# Tuning a nanobody against a halobacterial cobalamin biosynthesis protein

The starting design is a 120-residue nanobody that rests its three CDR loops mainly on the strands of its target, a cobalamin biosynthesis protein from Halobacteria (possibly a single domain of it).

Target sequence: MSDAISGLDAPDSLVEASPEAAYLWGRVAGDGHVDGDTVVVRAGEATAADRLAALFGATDIDRDRRVTEREYAHNTAVMRTSDEFTVRATTPVARQAAAAFGLPAAGETGGYRFDALTAHRRELLRGIVEGCGTVCYKSDANAVGISVVHDDRALLEAVQNHLDAVVVDAPYGGVNQTSSGGYWFGVADDAGPALGEWLYDGVDDSGLFAPQRRQKIESSIRRVRGGGDE

Starting nanobody: QVQLQESGGGLVQPGGSLRLSCAASGSIDGILIMGWYRQAPGKQREQVATILHNGRTKYADSVKGRFTISRDNAKNTVYLQMNSLKPEDTAVYYCNADYVTRSNSLQDSWGQGTQVTVSS

Here is the predicted structure of the unmutated complex.
């Protein structure tokens, strides 16, 4: 069944507590929005987009693939496409989830009421971090930086509240404003490896993850624990 | 500390293309966001395009479909490919980076700017 990851089955309900709901709405909070009966969520890789689309089931789904660079003749500076995928679903579940979880329209502040999903807080946080999180290996400190960047300060505050409740000790700094007017906070560098492992523990059984995001965290942790030299 | 060096500006006719480059040096492992901003005479500096460490991009509405931001991680360089240039794109273009210091605080750096002029 692990080979069916790209074809995940839709859950019976996206507004009742489940790992699927927690992951999906975490992704939507992190890199999407809800506007009327439409859910929009973005992904940086095809497998992640396919998994998100599958979670909506037999709803109307519109996927956009965007090529941000073009490969062409020698001596051009750009070699790789940087794909961005948009999963767009029109479904009554969108309005229900916006009401239940406080998911905002584009450019608006959300309430982010995830109380019903706290039994699946790992999946919720994984979804949010995959949507708007950043993982860095910091070679000068030999550390893993895990941080969250988003235009909605309320989302960052919600993430901090959920981090206070997880079993991993993951202290974090205050929320700061970026040059573009968005917001950022980071988890303490020495907590990055433990938090990263916790976020992805058991994930192969569920398929609720973005493979390239998992690989980035795992490779960063390996570099820290390999002591740089093996 | 992150230092930024822009290049690639110049004079071009309407409908033409330019490619700006911004090379980052120093404490580059902490860079979270790099981007391009522009300032025309008498106007406020405005965001043109940004790219997050995870690859996600944002564009100003006025440049969508014409400009592309991209990143070469091996060279610690971001690029702005500017196509279908209009006289309204005339400005000094600045590279910017937001980065995290060892003390887990957010800092920024700006380049000195490169002039782009779109004129017949």
């Amino acid at each position: 069944m692990s080979d069916a990851i790209s074809g995940l089955d839709a859950p019976d309900s996206l507004v009742e507590a489940s790992p699927e709901a927690a992951y999906l709405w975490g992704r939507v909070a992190g890199d999407g929005h809800v506007d009327g009966d439409t859910v929009v969520v973005r992904a940086g890789e095809a497998t992640a987009a396919d998994r998100l689309a599958a979670l909506f089931g037999a709803t109307d789904i519109d996927r956009d693939r965007r090529v941000t660079e073009r490969e062409y003749a020698h001596n051009t500076a750009v070699m790789r496409t940087s794909d961005e995928f948009t999963v767009r679903a029109t479904t009554p579940v969108a309005r229900q989830a916006a009401a239940a979880f406080g998911l905002p329209a584009a450019g608006e502040t959300g309430g982010y009421r995830f109380d019903a999903l706290t039994a699946h807080r790992r999946e919720l946080l994984r979804g949010i971090v995959e949507g708007c999180g950043t993982v860095c290996y910091k070679s000068d400190a030999n550390a893993v930086g895990i941080s969250v960047v988003h235009d909605d300060r309320a989302l960052l505050e919600a993430v901090q509240n959920h981090l206070d409740a997880v079993v991993v000790d993951a202290p974090y700094g205050g929320v700061n404003q970026t040059s573009s007017g968005g917001y950022w906070f980071g988890v303490a560098d020495d907590a990055g490896p433990a938090l990263g492992e916790w976020l992805y523990d058991g994930v192969d059984d569920s398929g609720l993850f973005a493979p390239q995001r998992r690989q980035k965290i795992e490779s960063s942790i390996r570099r820290v624990r390999g002591g740089g030299d093996e | 500390q992150v230092q930024l060096q822009e290049s690639g500006g110049g004079l071009v006719q309407p409908g033409g293309s330019l490619r700006l480059s911004c090379a980052a040096s120093g404490s580059i492992d902490g860079i979270l966001i790099m981007g391009w901003y522009r300032q025309a005479p008498g106007k406020q500096r405005e965001q043109v395009a940004t790219i997050l460490h995870n690859g996600r991009t944002k564009y100003a509405d006025s440049v969508k479909g014409r400009f592309t931001i991209s990143r070469d991680n091996a060279k610690n360089t971001v690029y702005l490919q500017m196509n279908s240039l209009k006289p309204e794109d005339t400005a000094v273009y600045y590279c910017n980076a937001d980065y995290v210091t060892r003390s887990n605080s957010l800092q920024d750096s700006w380049g000195q700017g490169t002039q782009v002029t779109v004129s017949s």

Numbering runs sequentially along each chain, with no antibody scheme. The binder's L32, V100 and L106 gather around target W184, its R56 and K58 form salt bridges with target D31 and D151, and its N96 and D98 hydrogen-bond to target S179.

All structures and outcomes here are computed predictions, not measurements. Each step mutates the binder and is compared with the current lead, initially the starting design.

## The center and edges of the interface

Step 1. Does the L32I/R102S variant bind more tightly than the starting design?

Prediction: Yes, and it becomes the current lead. In CDR1, isoleucine lies against target T134 and W184, as leucine did. In CDR3, serine gives up arginine's backbone hydrogen bond and packing with target D140. Branched isoleucine may fit better, but the contacts do not explain the gain.

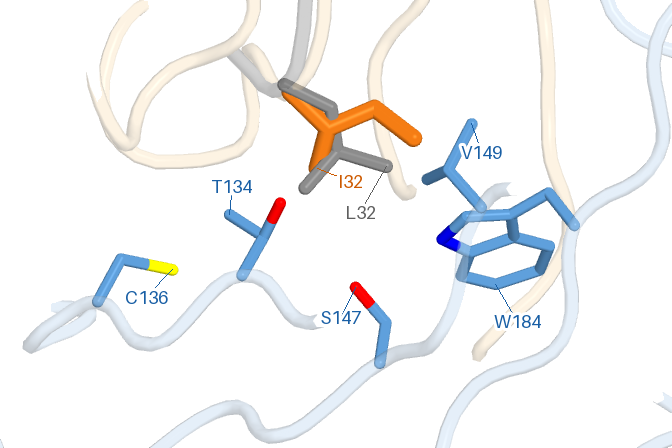
L32I near target T134 and W184, with the old side chain gray, the new one orange and target residues blue. These views use one predicted model apiece and draw its polar contacts as dashes; some don't hold up in repeat predictions, and the text doesn't count them.

Step 2. Does I32A/H53R hurt binding?

Prediction: Yes, severely, and no reliable pose emerges. In the lead, I32 covers target T134 and W184, while H53 in CDR2 touches target T134 and hydrogen-bonds to the V135 backbone. Alanine may leave a gap, and arginine may bring charge where it is poorly accommodated.

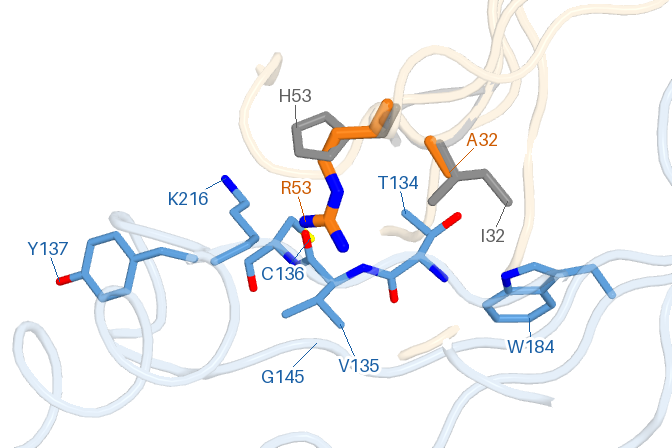
H53R/I32A laid onto the earlier design's pose, near target T134, V135 and W184.

Step 3. What is the expected effect of K58R/D98N?

Prediction: Weaker binding. Arginine in CDR2 keeps the salt bridge to target D151. Asparagine in CDR3 keeps the hydrogen bonds to target S179 but no longer packs against it. Such small contact changes leave the decline largely unexplained.

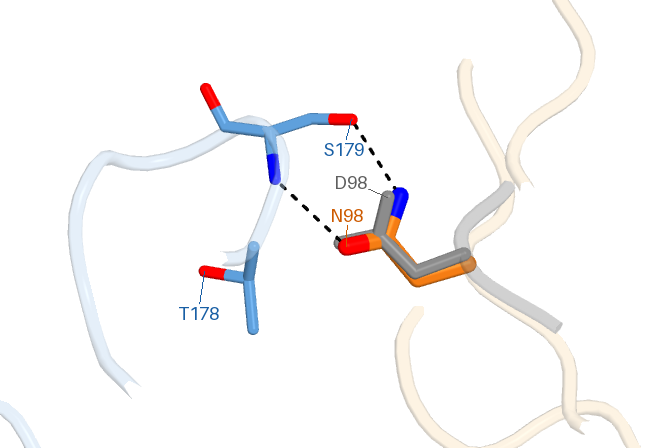
D98N beside target T178 and S179.

## CDR2 and the strands beneath it

Step 4. How does H53P/S102R compare with the current lead in affinity?

Prediction: It falls far short. Arginine recovers its contacts with target D140, but proline only grazes target T134 and loses histidine's bond to the V135 backbone. The binder's L52 and N54 also leave target V149 and R213. Since the starting design accommodates R102, proline distorting CDR2 is the likelier cause.

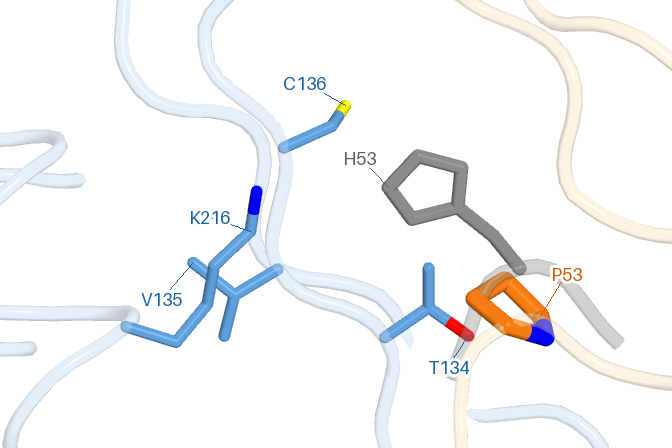
H53P near target T134 and V135.

Step 5. Does I32V/N54I improve binding?

Prediction: No, binding weakens. Valine keeps target W184 but trades T134 for V149. Isoleucine at 54 still meets target R213, yet its nonpolar side chain cannot replace asparagine's hydrogen bond to the target G133 backbone. Either change could be responsible.

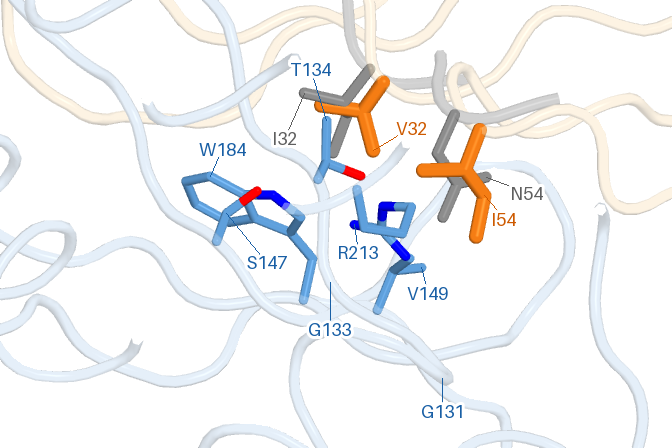
N54I/I32V among target G133, T134, V149, W184 and R213.

## CDR3 and the surrounding polar contacts

Step 6. Does the I32V/L106E variant bind more tightly than the current lead?

Prediction: No, binding is far weaker, with no dependable pose. The lead's L106 in CDR3 lies against target N176, T178 and W184. V32 still allowed a pose in step 5, so suspicion falls on glutamate, whose charge would be costly to bury against tryptophan.

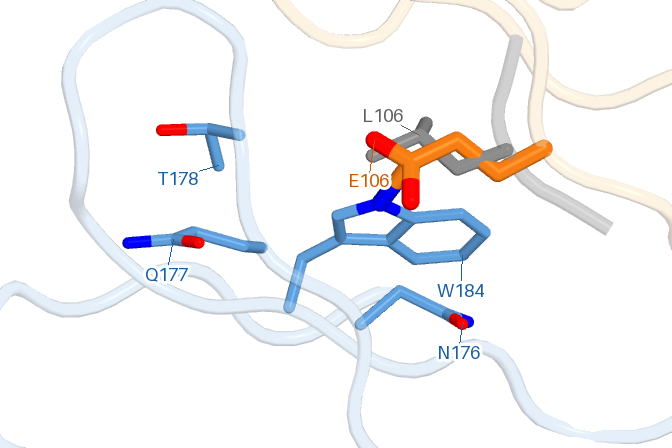
L106E near target N176, T178 and W184.

Step 7. Does D29S/N96T hurt binding?

Prediction: Yes. In CDR1, serine loses aspartate's hydrogen bonds to target S139 and only brushes C136 and Y137. In CDR3, threonine loses asparagine's bond to target S179. Both shorter side chains probably lack the necessary reach.

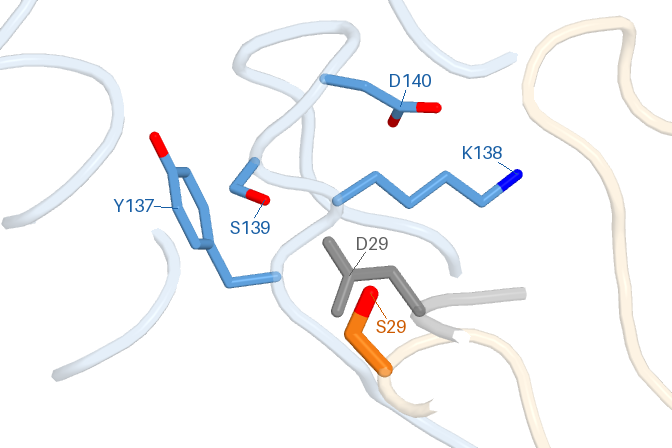
D29S near target Y137 and S139.

Step 8. What should we expect from N96L/L106F?

Prediction: Much weaker binding, and the pose cannot be placed with confidence. Leucine cannot supply N96's hydrogen bond to target S179, and phenylalanine may be too bulky for L106's place against target T178 and W184. Their effects cannot be separated.

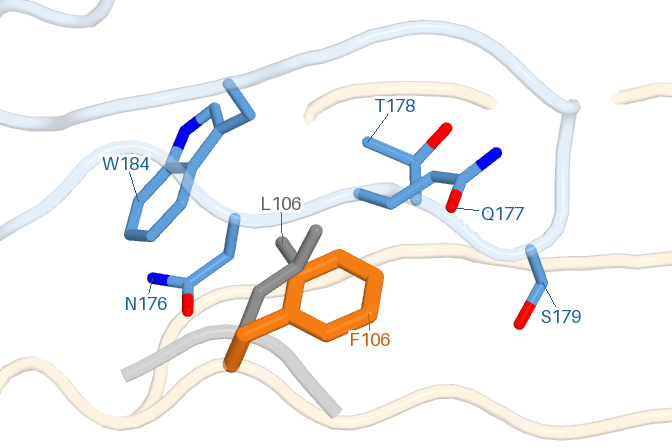
L106F beside target T178 and W184.

Step 9. How does R56N/N104K compare with the current lead?

Prediction: Its affinity is far lower. Asparagine in CDR2 hydrogen-bonds to target D31, R213 and the G131 backbone, but the salt bridge to D31 is gone. Lysine in CDR3 exchanges a bond to the target G186 backbone for contact with G173. The new interactions apparently do not compensate.

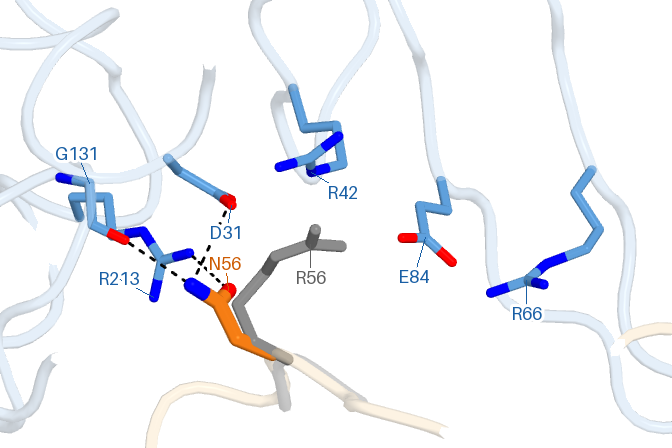
R56N near target D31, G131 and R213.

## Around target T134 and K138

Step 10. Does H53F/D108E improve binding?

Prediction: Yes, and this variant becomes the current lead. Phenylalanine gives up histidine's backbone bond but spreads across target C132, G133, T134 and V149. The pose shifts, bringing binder I32 onto target V149 and binder T50 and K58 to target S180. Residue 108 in CDR3 only skims target S179 before and after, so broader nonpolar packing at 53 is the likelier source.

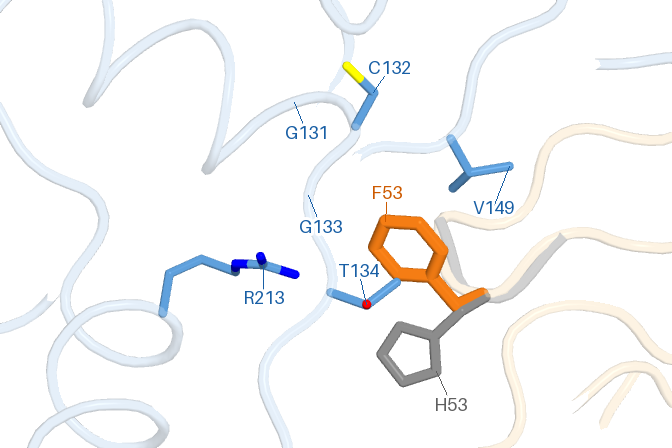
H53F near target C132, G133, T134 and V149, with the old binder laid onto the new pose.

Step 11. Does the I32Q/T101I variant bind more tightly than the current lead?

Prediction: No, much more weakly. Glutamine hydrogen-bonds to target T134 but abandons isoleucine's packing on T134, V149 and W184. In CDR3, residue 101 loses its backbone hydrogen bond to target K138, and the pose moves. A polar group seems a poor substitute in this nonpolar patch, though T101I may contribute.

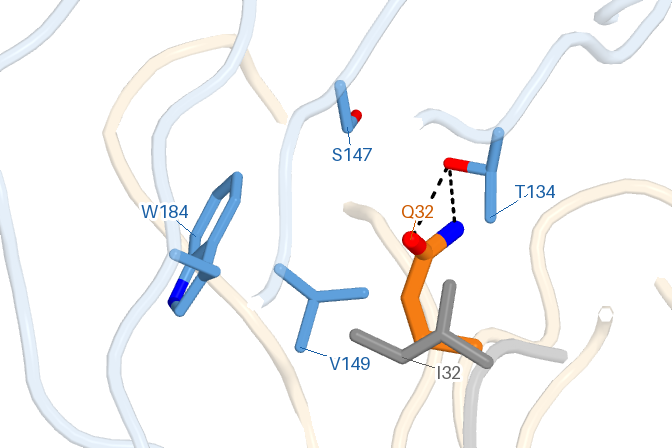
I32Q among target T134, V149 and W184.

Step 12. Does T101G/Q107E hurt binding?

Prediction: No, it helps, and the variant becomes the current lead. Glycine keeps the backbone bond to target K138, while residue 107 in CDR3 has no lasting target contact in either form. Binder D29 gains contact with target C136 and a bond to the Y137 backbone. Glycine may let the loops settle, but the mutated residues' own contacts offer no explanation.

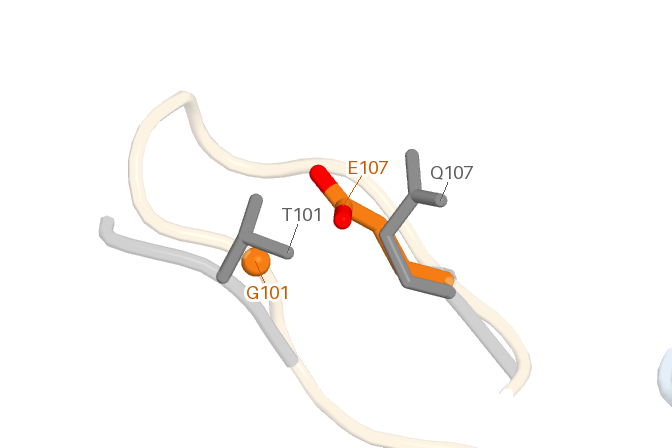
T101G/Q107E, with no target residue close enough to be drawn.

## CDR3 near target G186

Step 13. What is the expected effect of D98T/N104Y?

Prediction: Essentially none, so the current lead stays. Threonine bonds to the side chain of target S179 but no longer its backbone, and binder N96 loses its bond to S179. Tyrosine leaves target G186 to lie against Y172, G173 and A188, while binder S103 gains bonds to target D189. Gains and losses plausibly cancel.

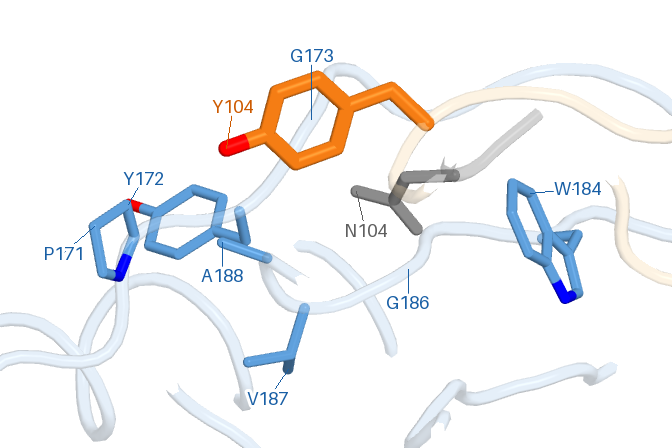
N104Y near target Y172, G173, G186 and A188.

Step 14. How does N54D/N104S compare with the current lead in affinity?

Prediction: It falls far below. Aspartate loses asparagine's bond to the target G131 backbone and sits near the like charge of target D31, while binder L52 and F53 lose some packing. Serine swaps target G186 for hydrogen bonds to D189 and the V187 backbone. Repulsion at 54 is a plausible cause, though not isolated.

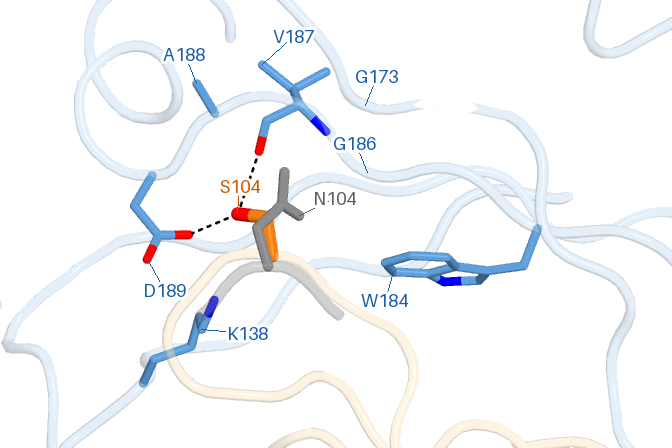
N104S near target G186, V187 and D189.

## What this target wants

The best design comes from step 12 and carries L32I/H53F/T101G/R102S/Q107E/D108E. It is predicted to bind far better than the starting design, with a confidently modelled interface.

Final nanobody: QVQLQESGGGLVQPGGSLRLSCAASGSIDGIIIMGWYRQAPGKQREQVATILFNGRTKYADSVKGRFTISRDNAKNTVYLQMNSLKPEDTAVYYCNADYVGSSNSLEESWGQGTQVTVSS

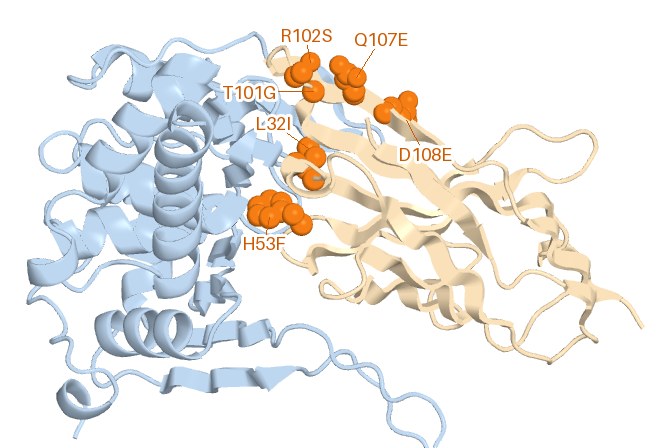
The final complex, with the target pale blue, the binder pale orange and side chains that differ from the start as orange spheres.

Because mutations come in pairs, single-position preferences are inferences. The predictions favor a nonpolar center: binder isoleucine at 32 against target T134, V149 and W184, phenylalanine at 53 over target C132 to T134, and leucine at 106 against target T178 and W184.

Around it, they favor polar partners. Binder R56 pairs with target D31 and E84, K58 with target D151, and D29 with target K216. Binder N54 bonds to the target G131 backbone, and N96 and D98 hold target S179. Glycine at 101 suffices for a backbone bond to target K138, and 104 accepts asparagine or, alongside D98T, tyrosine.

The predictions discourage smaller or polar residues at 32, proline or arginine at 53, nonpolar or acidic residues at 54, and charge or extra bulk at 106. They also disfavor giving up the salt bridge at 56 or shortening the hydrogen-bonding side chains at 29 and 96.